# Changing a minibinder against ribosomal protein uL22

The target was large ribosomal subunit protein uL22 from Lawsonia intracellularis.

Target sequence: MESKACAKFIRVSPRKARLIASNVKGKTVELAMNILKFTPNKSAGIILGVMRSALANAEHNAKLDVDTLIVKEVIVNEGPTWKRFMPRAQGRATHIRKRSSHISVVLSEGQE

Starting binder sequence: DDDDDDDELFLLAASAIFEALQSRPREALERAMAEARERAAGRSERFRRRVVELIRRVLRRRRESQ

This is the structural model for those sequences.
């Protein structure tokens, strides 16, 4: 039995989010949440939030034992990239690219 | 590139510390903390400060939880 949650249009770099995703994949939810909670970066905070949502879904909808859940997958897809003009000193303007991500967390029971 | 390497090293240090904290003897936690400090010694000042802060927060949490 699996539980899933997704957050779309999150303003974090897909590359940085994937680094964190690879670190927590395969760990128990309890361990992963502690790691994310103590990691000082925006992507970790976002992934923690999505993981909390997946945990709530597992408890509420599937009535899974939250103590046995494993992070099966953390999927990071590239979302829209926004282009902005940013004024620079003395009349120059620069295109700034604002990257976004779609982050999915899949939890499963650790019995398999 | 250096920032990505620092992030990866930080995640490894945090993983080792929390794994030691969960169900290992106190000596394993002290070893994980010592290793994290040693790895940080060759990195930037910002990275070293982050590792020190991680260790301080973990120790504070341990005292509050018994």
């Amino acid at each position: 039995m699996e539980s899933k949650a997704c957050a779309k249009f999150i303003r974090v770099s897909p590359r940085k989010a994937r680094l964190i995703a690879s670190n927590v994949k395969g760990k128990t939810v309890e361990l992963a949440m502690n790691i994310l909670k103590f990691t000082p970066n925006k992507s970790a905070g976002i992934i923690l939030g999505v993981m909390r949502s997946a945990l709530a879904n597992a408890e509420h909808n599937a009535k899974l034992d939250v103590d046995t859940l494993i992070v099966k997958e953390v999927i990071v897809n590239e979302g829209p990239t926004w282009k902005r003009f940013m004024p620079r000193a003395q009349g120059r303007a620069t295109h700034i690219r604002k990257r976004s991500s779609h982050i999915s967390v899949v939890l499963s029971e650790g019995q398999e | 590139d250096d920032d990505d390497d620092d992030d990866e090293l930080f995640l490894l240090a945090a993983s080792a510390i929390f794994e030691a904290l969960q169900s290992r003897p106190r000596e394993a936690l002290e070893r994980a903390m010592a290793e994290a400090r040693e790895r940080a010694a060759g990195r930037s000042e910002r990275f070293r400060r982050r590792v020190v802060e991680l260790i301080r927060r973990v120790l504070r949490r341990r005292r509050e939880s018994q």

Nothing was measured in a laboratory: all structures and outcomes were computed predictions.

## Trial 1: D7V + L11Q + F18S + R57E

The starting binder was the first template, the design to beat, and D7V + L11Q + F18S + R57E made its modelled interaction far weaker. Binder L11 had lain against target L19, I20, N23 and T39, and binder F18 against target N34, I35 and F38. Binder D7 had formed a salt bridge with target K16, while R57 had rested on target F38. The variant could not be placed reliably. Making two well-packed hydrophobic residues polar was a plausible cause, though neither was tested alone.

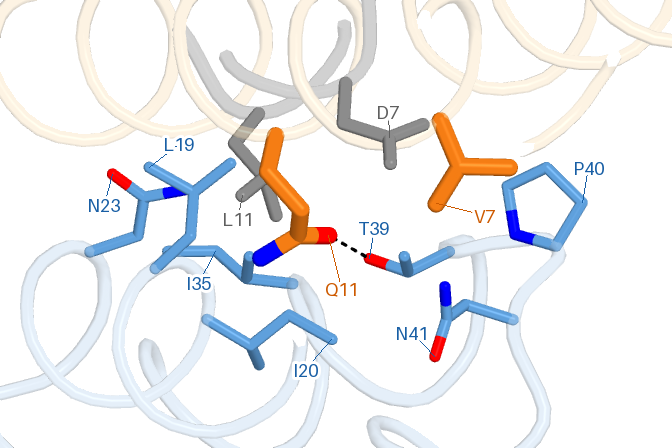
L11Q and D7V near target L19, I20, N23 and T39, with old side chains gray, new ones orange and target residues blue. Throughout, dashed lines are the polar contacts of just the one model drawn; the text goes by what most predictions agree on, which may be fewer bonds.

## Trial 2: D7V + E8I

With D7V + E8I, the modelled interaction got weaker. Two acids on the binder's first helix became branched hydrophobic residues, removing the charge that had paired with target K16 and replacing the glutamate beside target L19. The variant's position was uncertain, so any new contacts remained unknown.

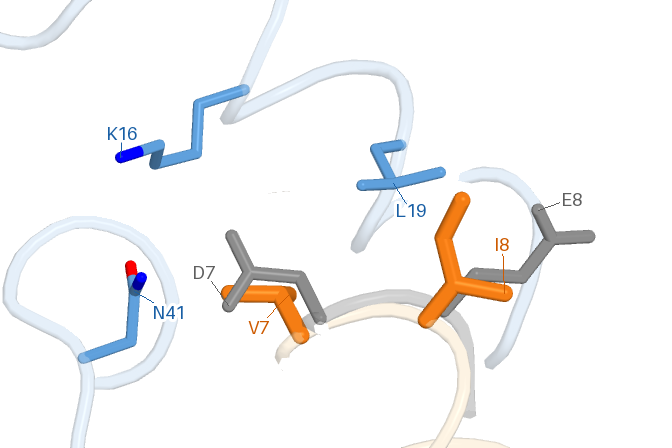
D7V and E8I beside target K16, L19 and N41.

## Trial 3: D3E + E8V + F18T + Q22V

D3E + E8V + F18T + Q22V weakened the predicted interaction. Binder D3 had lacked a lasting contact, but E8 had touched target L19, F18 had covered target N34, I35 and F38, and Q22 had met target L31. Threonine may have been too small to replace the aromatic ring, although there was no dependable model of the complex to confirm this.

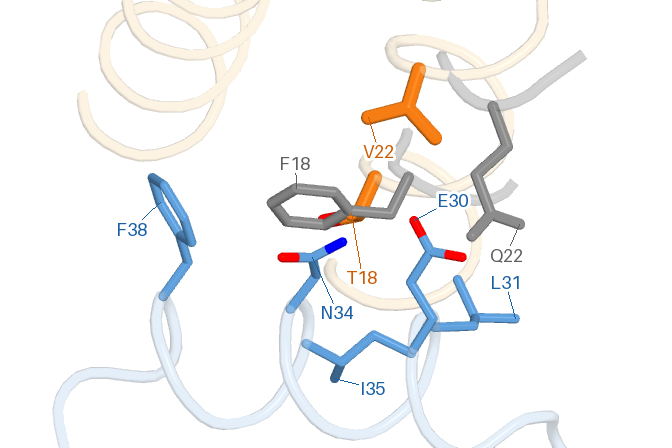
F18T and Q22V, overlaid on the template's pose, near target L31, N34, I35 and F38.

## Trial 4: D4E + F18M

A weaker modelled interaction followed D4E + F18M. Both changes were conservative: glutamate kept the charge with which binder D4 had bridged to target R15, and methionine remained hydrophobic where F18 had met target N34, I35 and F38. The variant had no trustworthy placement, leaving the loss unexplained.

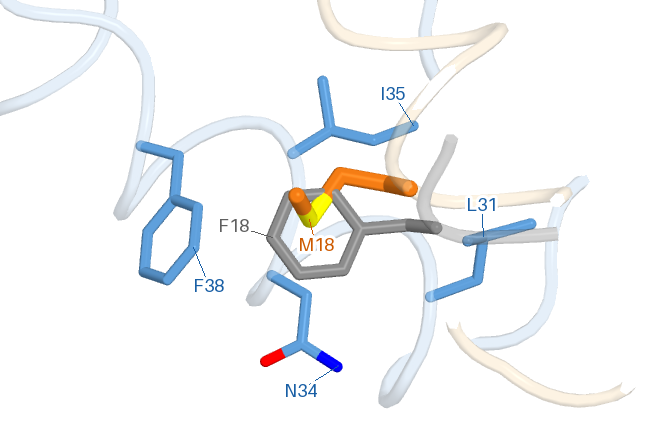
F18M with target L31, N34, I35 and F38.

## Trial 5: S15L + Q22H

After S15L + Q22H, the computed interaction was much weaker. Binder S15 had made a hydrogen bond to target N23, and Q22 had leaned on target L31. Leucine is bulkier than serine and has no hydroxyl, so a lost bond or crowding may have contributed. The predicted arrangement was too uncertain to tell.

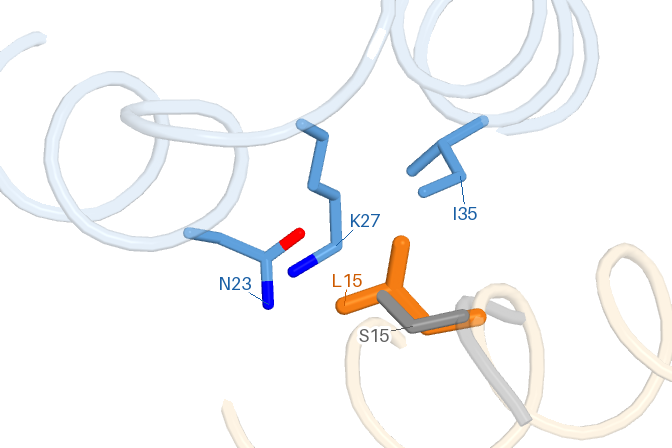
S15L, superimposed on the template's pose, beside target N23, K27 and I35.

## Trial 6: F10Y + A14R

F10Y + A14R sharply weakened the modelled interaction. Binder F10 had rested on target loop residues T39 and P40, while A14 had only grazed target I35. No reliable pose emerged. A long, charged arginine probably suited the space beside I35 poorly, but the added tyrosine hydroxyl could also have mattered.

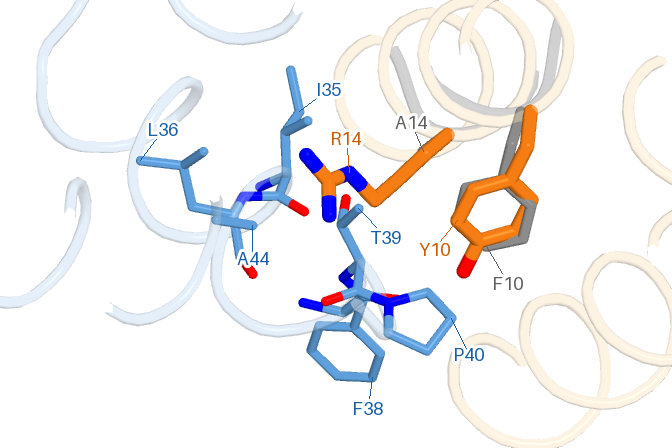
F10Y and A14R, overlaid on the template's pose, near target I35, F38, T39 and P40.

## Trial 7: P25D + A28G

With P25D + A28G, the modelled interaction got stronger, and this variant became the template. Neither binder position, 25 in a loop or 28 in the second helix, held a steady target contact before or after. Elsewhere, binder D7 lost its salt bridge to target K16, and Q22 its packing against target L31. The contacts did not explain the gain; an adjustment of the binder's own fold was one possibility.

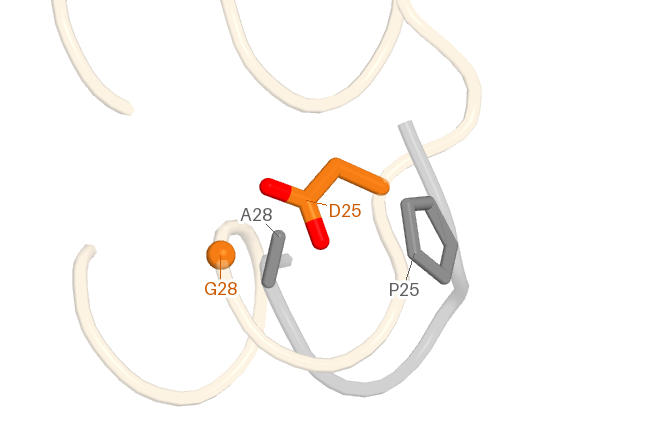
P25D and A28G, with no target residue near enough to draw.

## Trial 8: D4Y + A14V

D4Y + A14V strengthened the predicted interaction, and both changes were carried forward. At binder position 4, a salt bridge to target R15 gave way to tyrosine packing along target R15, K16 and L19. Where A14 had hardly reached target I35, valine lay against both I35 and F38, although binder F18 lost its contact with I35. Valine's two extra methyl groups plausibly filled a hydrophobic gap, but either change could have supplied the gain.

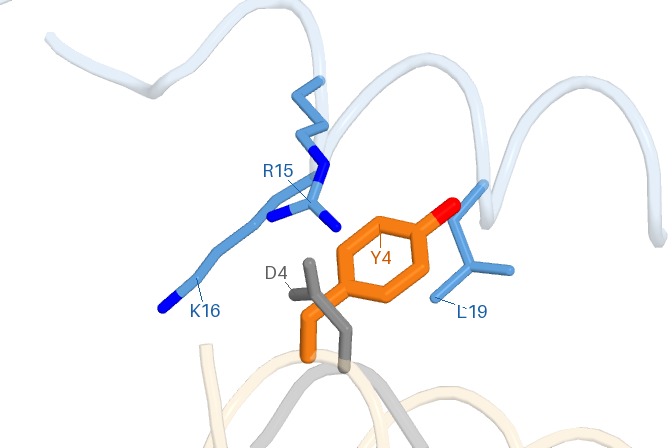
D4Y alongside target R15, K16 and L19.

## Trial 9: D1S + Y4E + F18M + Q22V

The modelled interaction grew stronger with D1S + Y4E + F18M + Q22V, which gave the next template. Binder position 1 gave up a salt bridge to target R15, while E4 formed one in place of the tyrosine's packing. M18 reached target I35 as well as N34 and F38. V22 exchanged glutamine's hydrogen bond to target T28 for packing against target E30 and L31, and binder E19 lost a salt bridge to target K27.

Closer hydrophobic coverage of the target helix may have helped. Yet E4 and M18 together had fared worse in trial 4, so their value apparently depended on the surrounding sequence, or the other changes outweighed them.

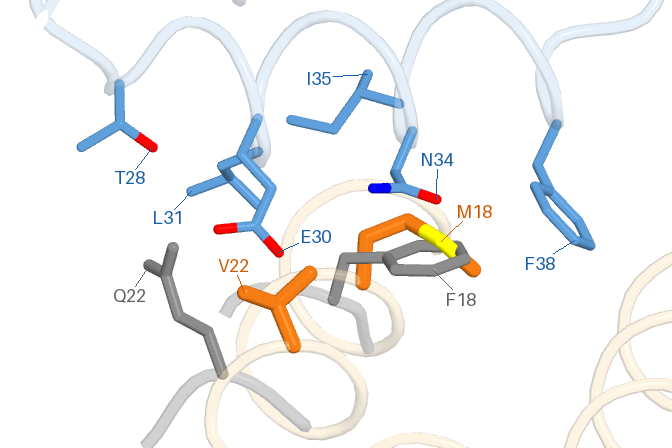
F18M and Q22V with target T28, E30, L31, N34, I35 and F38.

## Trial 10: M18T + L59R

M18T + L59R left the computed interaction weaker. Binder T18 touched target L31, N34 and I35 but lacked methionine's contact with F38, and binder position 59 stayed off the interface. New contacts from binder L11, L21 and V22 to target N23, F38 and N34, respectively, did not compensate. Threonine's shorter reach was a likely factor, though arginine could have disturbed the binder itself.

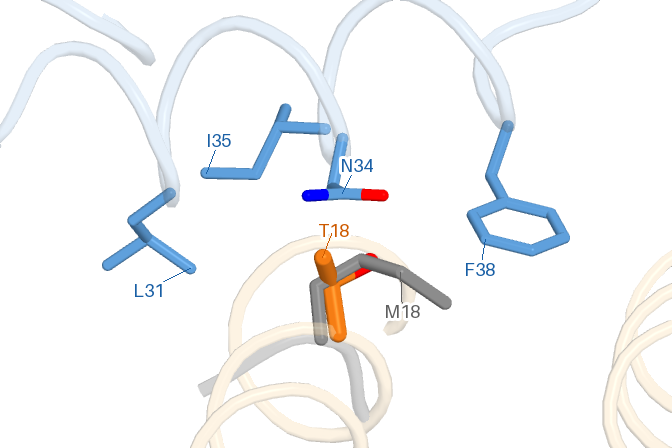
M18T beside target L31, N34, I35 and F38.

## Trial 11: E8Q + L11H + E19Q + V22A

A far weaker modelled interaction came from E8Q + L11H + E19Q + V22A. Binder Q8 and Q19 only brushed target L19 and L31, respectively, where the glutamates had packed, and A22 lost valine's hold on target E30 and L31. Binder H11 kept leucine's neighbours, but its polar ring presumably matched target L19 and I20 less well. That mismatch could not be separated from the thinner packing around it.

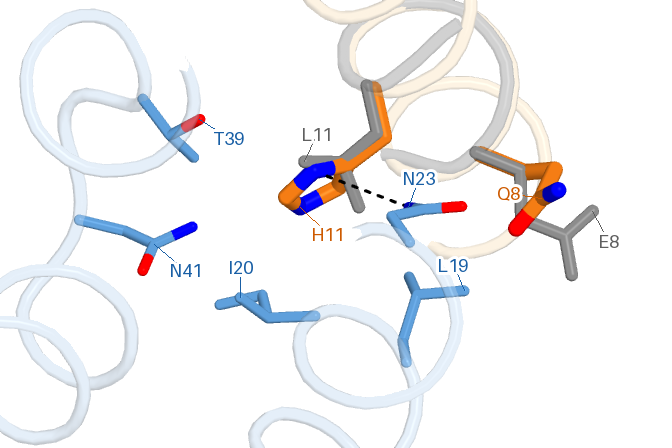
L11H and E8Q near target L19, I20, N23 and T39.

## Trial 12: L11K + R61H

L11K + R61H made the predicted interaction much weaker. Binder K11 formed hydrogen bonds with target S22 and, through backbone, N23, but lost leucine's packing against target L19, I20 and T39. H61 stayed against target F38 without arginine's hydrogen bond to target N34. Binder V14 also lost target F38, while D7 and R57 gained target L19 and P40, respectively. The new polar bonds seemed a poor exchange for leucine's hydrophobic fit.

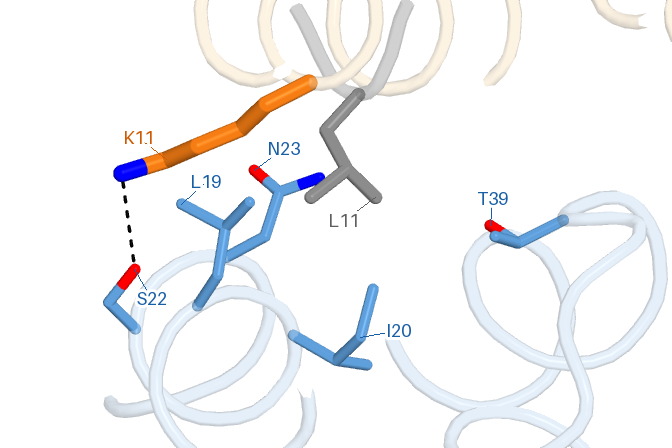
L11K among target L19, I20, S22, N23 and T39.

## Trial 13: F10D + V14F + E19L + V22E

With F10D + V14F + E19L + V22E, the modelled interaction weakened greatly. The binder adopted a different pose. Its residues 10 and 14, formerly against target P40 and the I35/F38 pair, now merely skimmed the region of target N23, and its residues 19 and 22 left target L31. Charging two hydrophobic positions while enlarging a third may have made the earlier fit untenable.

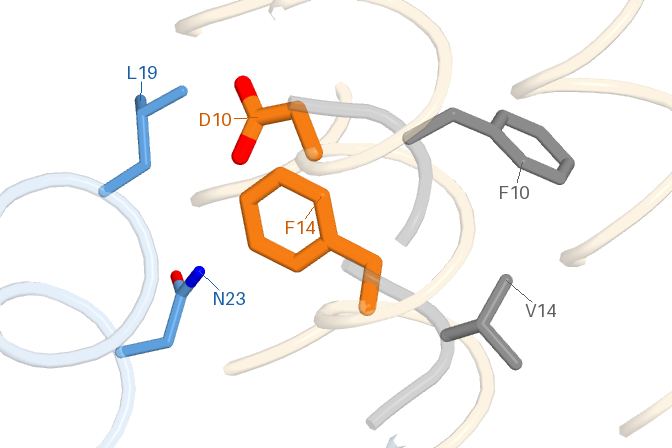
V14F and F10D near target L19 and N23, with the template overlaid on the new pose.

## Trial 14: E35A + E64R

E35A + E64R left the modelled interaction essentially unchanged, and the template was kept. These positions, on the binder's second and third helices, had no persistent target contact in either design, which probably explained why altering their charges mattered little.

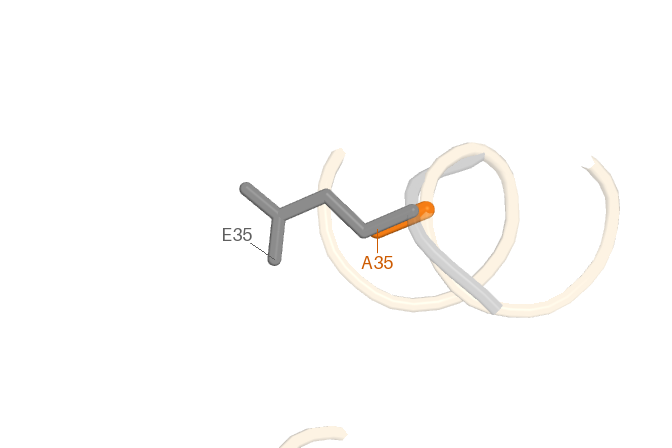
E35A, with no target residue within drawing distance.

## Trial 15: M18Q + L54Y

The computed interaction became far weaker with M18Q + L54Y. Binder Q18 still met target N34, I35 and F38, and Y54 still met F38. Along the binder's third helix, however, R57 lost its hydrogen bond to the target K37 backbone, V58 its contact with target F38, and R61 its bond to target N34. The larger tyrosine may have displaced that helix, and glutamine's amide may have suited the hydrophobic patch poorly.

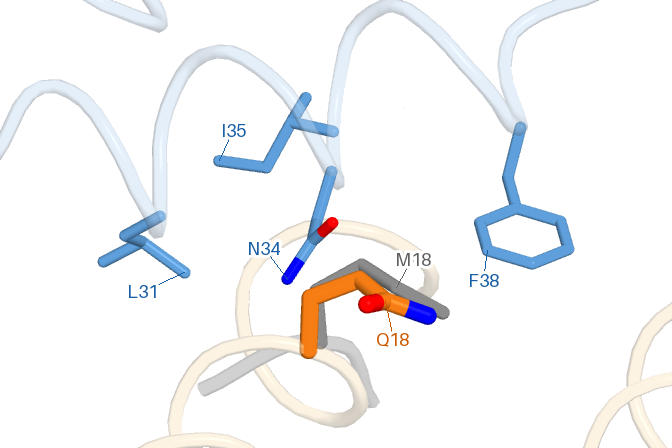
M18Q next to target L31, N34, I35 and F38.

## Trial 16: V14L + R46K + E53R + R61E

V14L + R46K + E53R + R61E weakened the modelled interaction. Binder L14 added target T39 to valine's contacts, while binder L11 lost that same residue. E61 replaced the hydrogen bond to target N34 with a salt bridge to target K37, and binder positions 46 and 53 remained without steady partners. The larger residue at 14 may have competed with L11 for space.

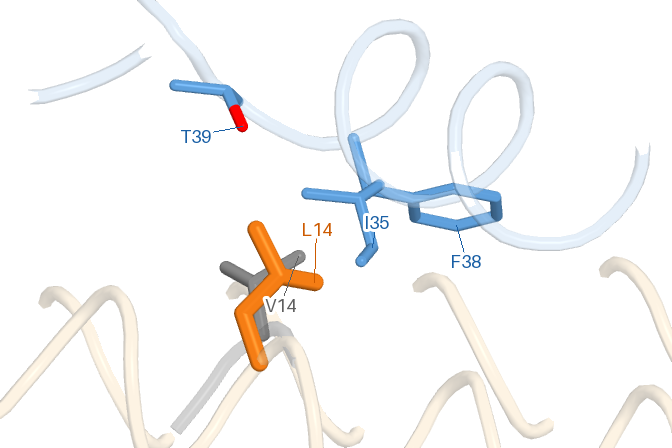
V14L with target I35, F38 and T39.

## Trial 17: E27R + F47L + R61E + S65Q

After E27R + F47L + R61E + S65Q, the predicted interaction held about level, so the template stayed. Of these binder positions only 61 engaged the target, again trading target N34 for a salt bridge to K37 while keeping F38. Binder L11 gained a backbone hydrogen bond to target N23. Tolerance of R61E here pointed toward V14L as the liability in trial 16, without proving it.

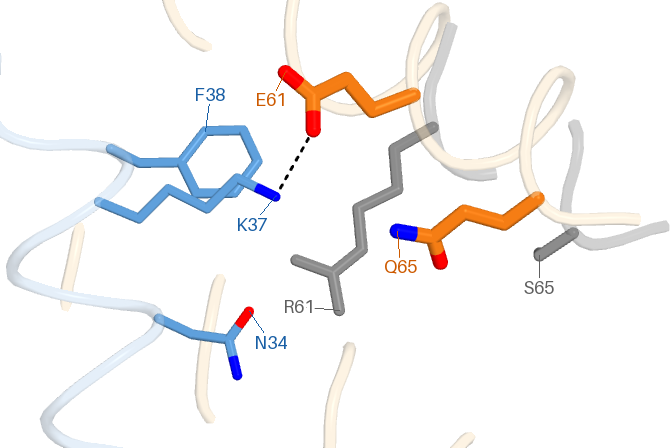
R61E and S65Q with target N34, K37 and F38.

## Trial 18: E8Q + L11G + M18I + E19D

E8Q + L11G + M18I + E19D produced a much weaker modelled interaction. Binder G11 made a backbone hydrogen bond to target N23 but offered none of leucine's packing. Binder Q8 scarcely reached target L19, and S15 lost its bond to target N23. Since I18 and D19 kept their predecessors' partners, the leading suspect was glycine, which lacks a side chain and tends to destabilize helices.

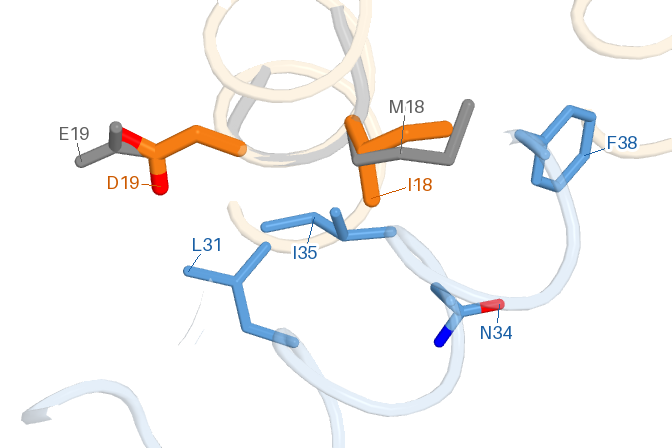
M18I and E19D beside target L31, N34, I35 and F38.

## The resulting design and the target's preferences

The best design was the template from trial 9, whose modelled interaction was far stronger than the starting binder's. It carried D1S + D4E + A14V + F18M + Q22V + P25D + A28G.

Final sequence: SDDEDDDELFLLAVSAIMEALVSRDREGLERAMAEARERAAGRSERFRRRVVELIRRVLRRRRESQ

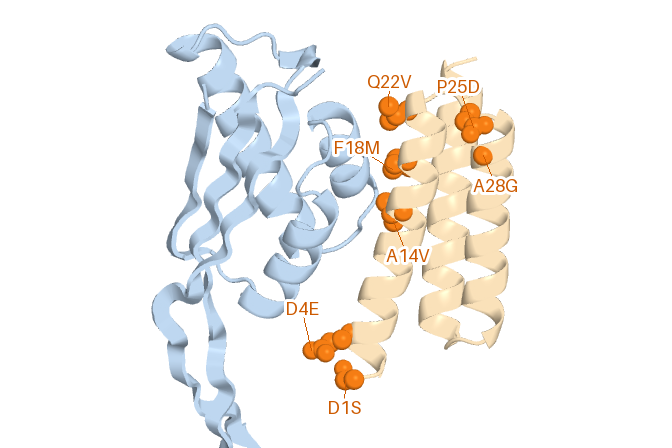
The whole final complex, with the target pale blue, the binder pale orange and side chains that differ from the start as orange spheres.

The predictions favored a hydrophobic stripe along the binder's first helix: leucine at 11 against target L19, I20, N23 and T39; a compact valine at 14 against target I35 and F38; and a long nonpolar residue at 18 spanning target N34, I35 and F38. Binder F10 on target P40 and V22 on target E30 and L31 extended it, flanked by glutamates at 8 and 19. An acid at 4 paired with target R15, and a small hydrogen-bonding serine at 15 met target N23. From the binder's third helix, L54, R57, V58 and R61 gathered around target F38, with position 61 apparently accepting either arginine or glutamate.

Because changes always came in groups, these preferences remained inferences. The predictions disfavored designs with a polar residue or glycine at 11, anything larger than valine at 14, a polar residue at 18, or added bulk at 15 or 54.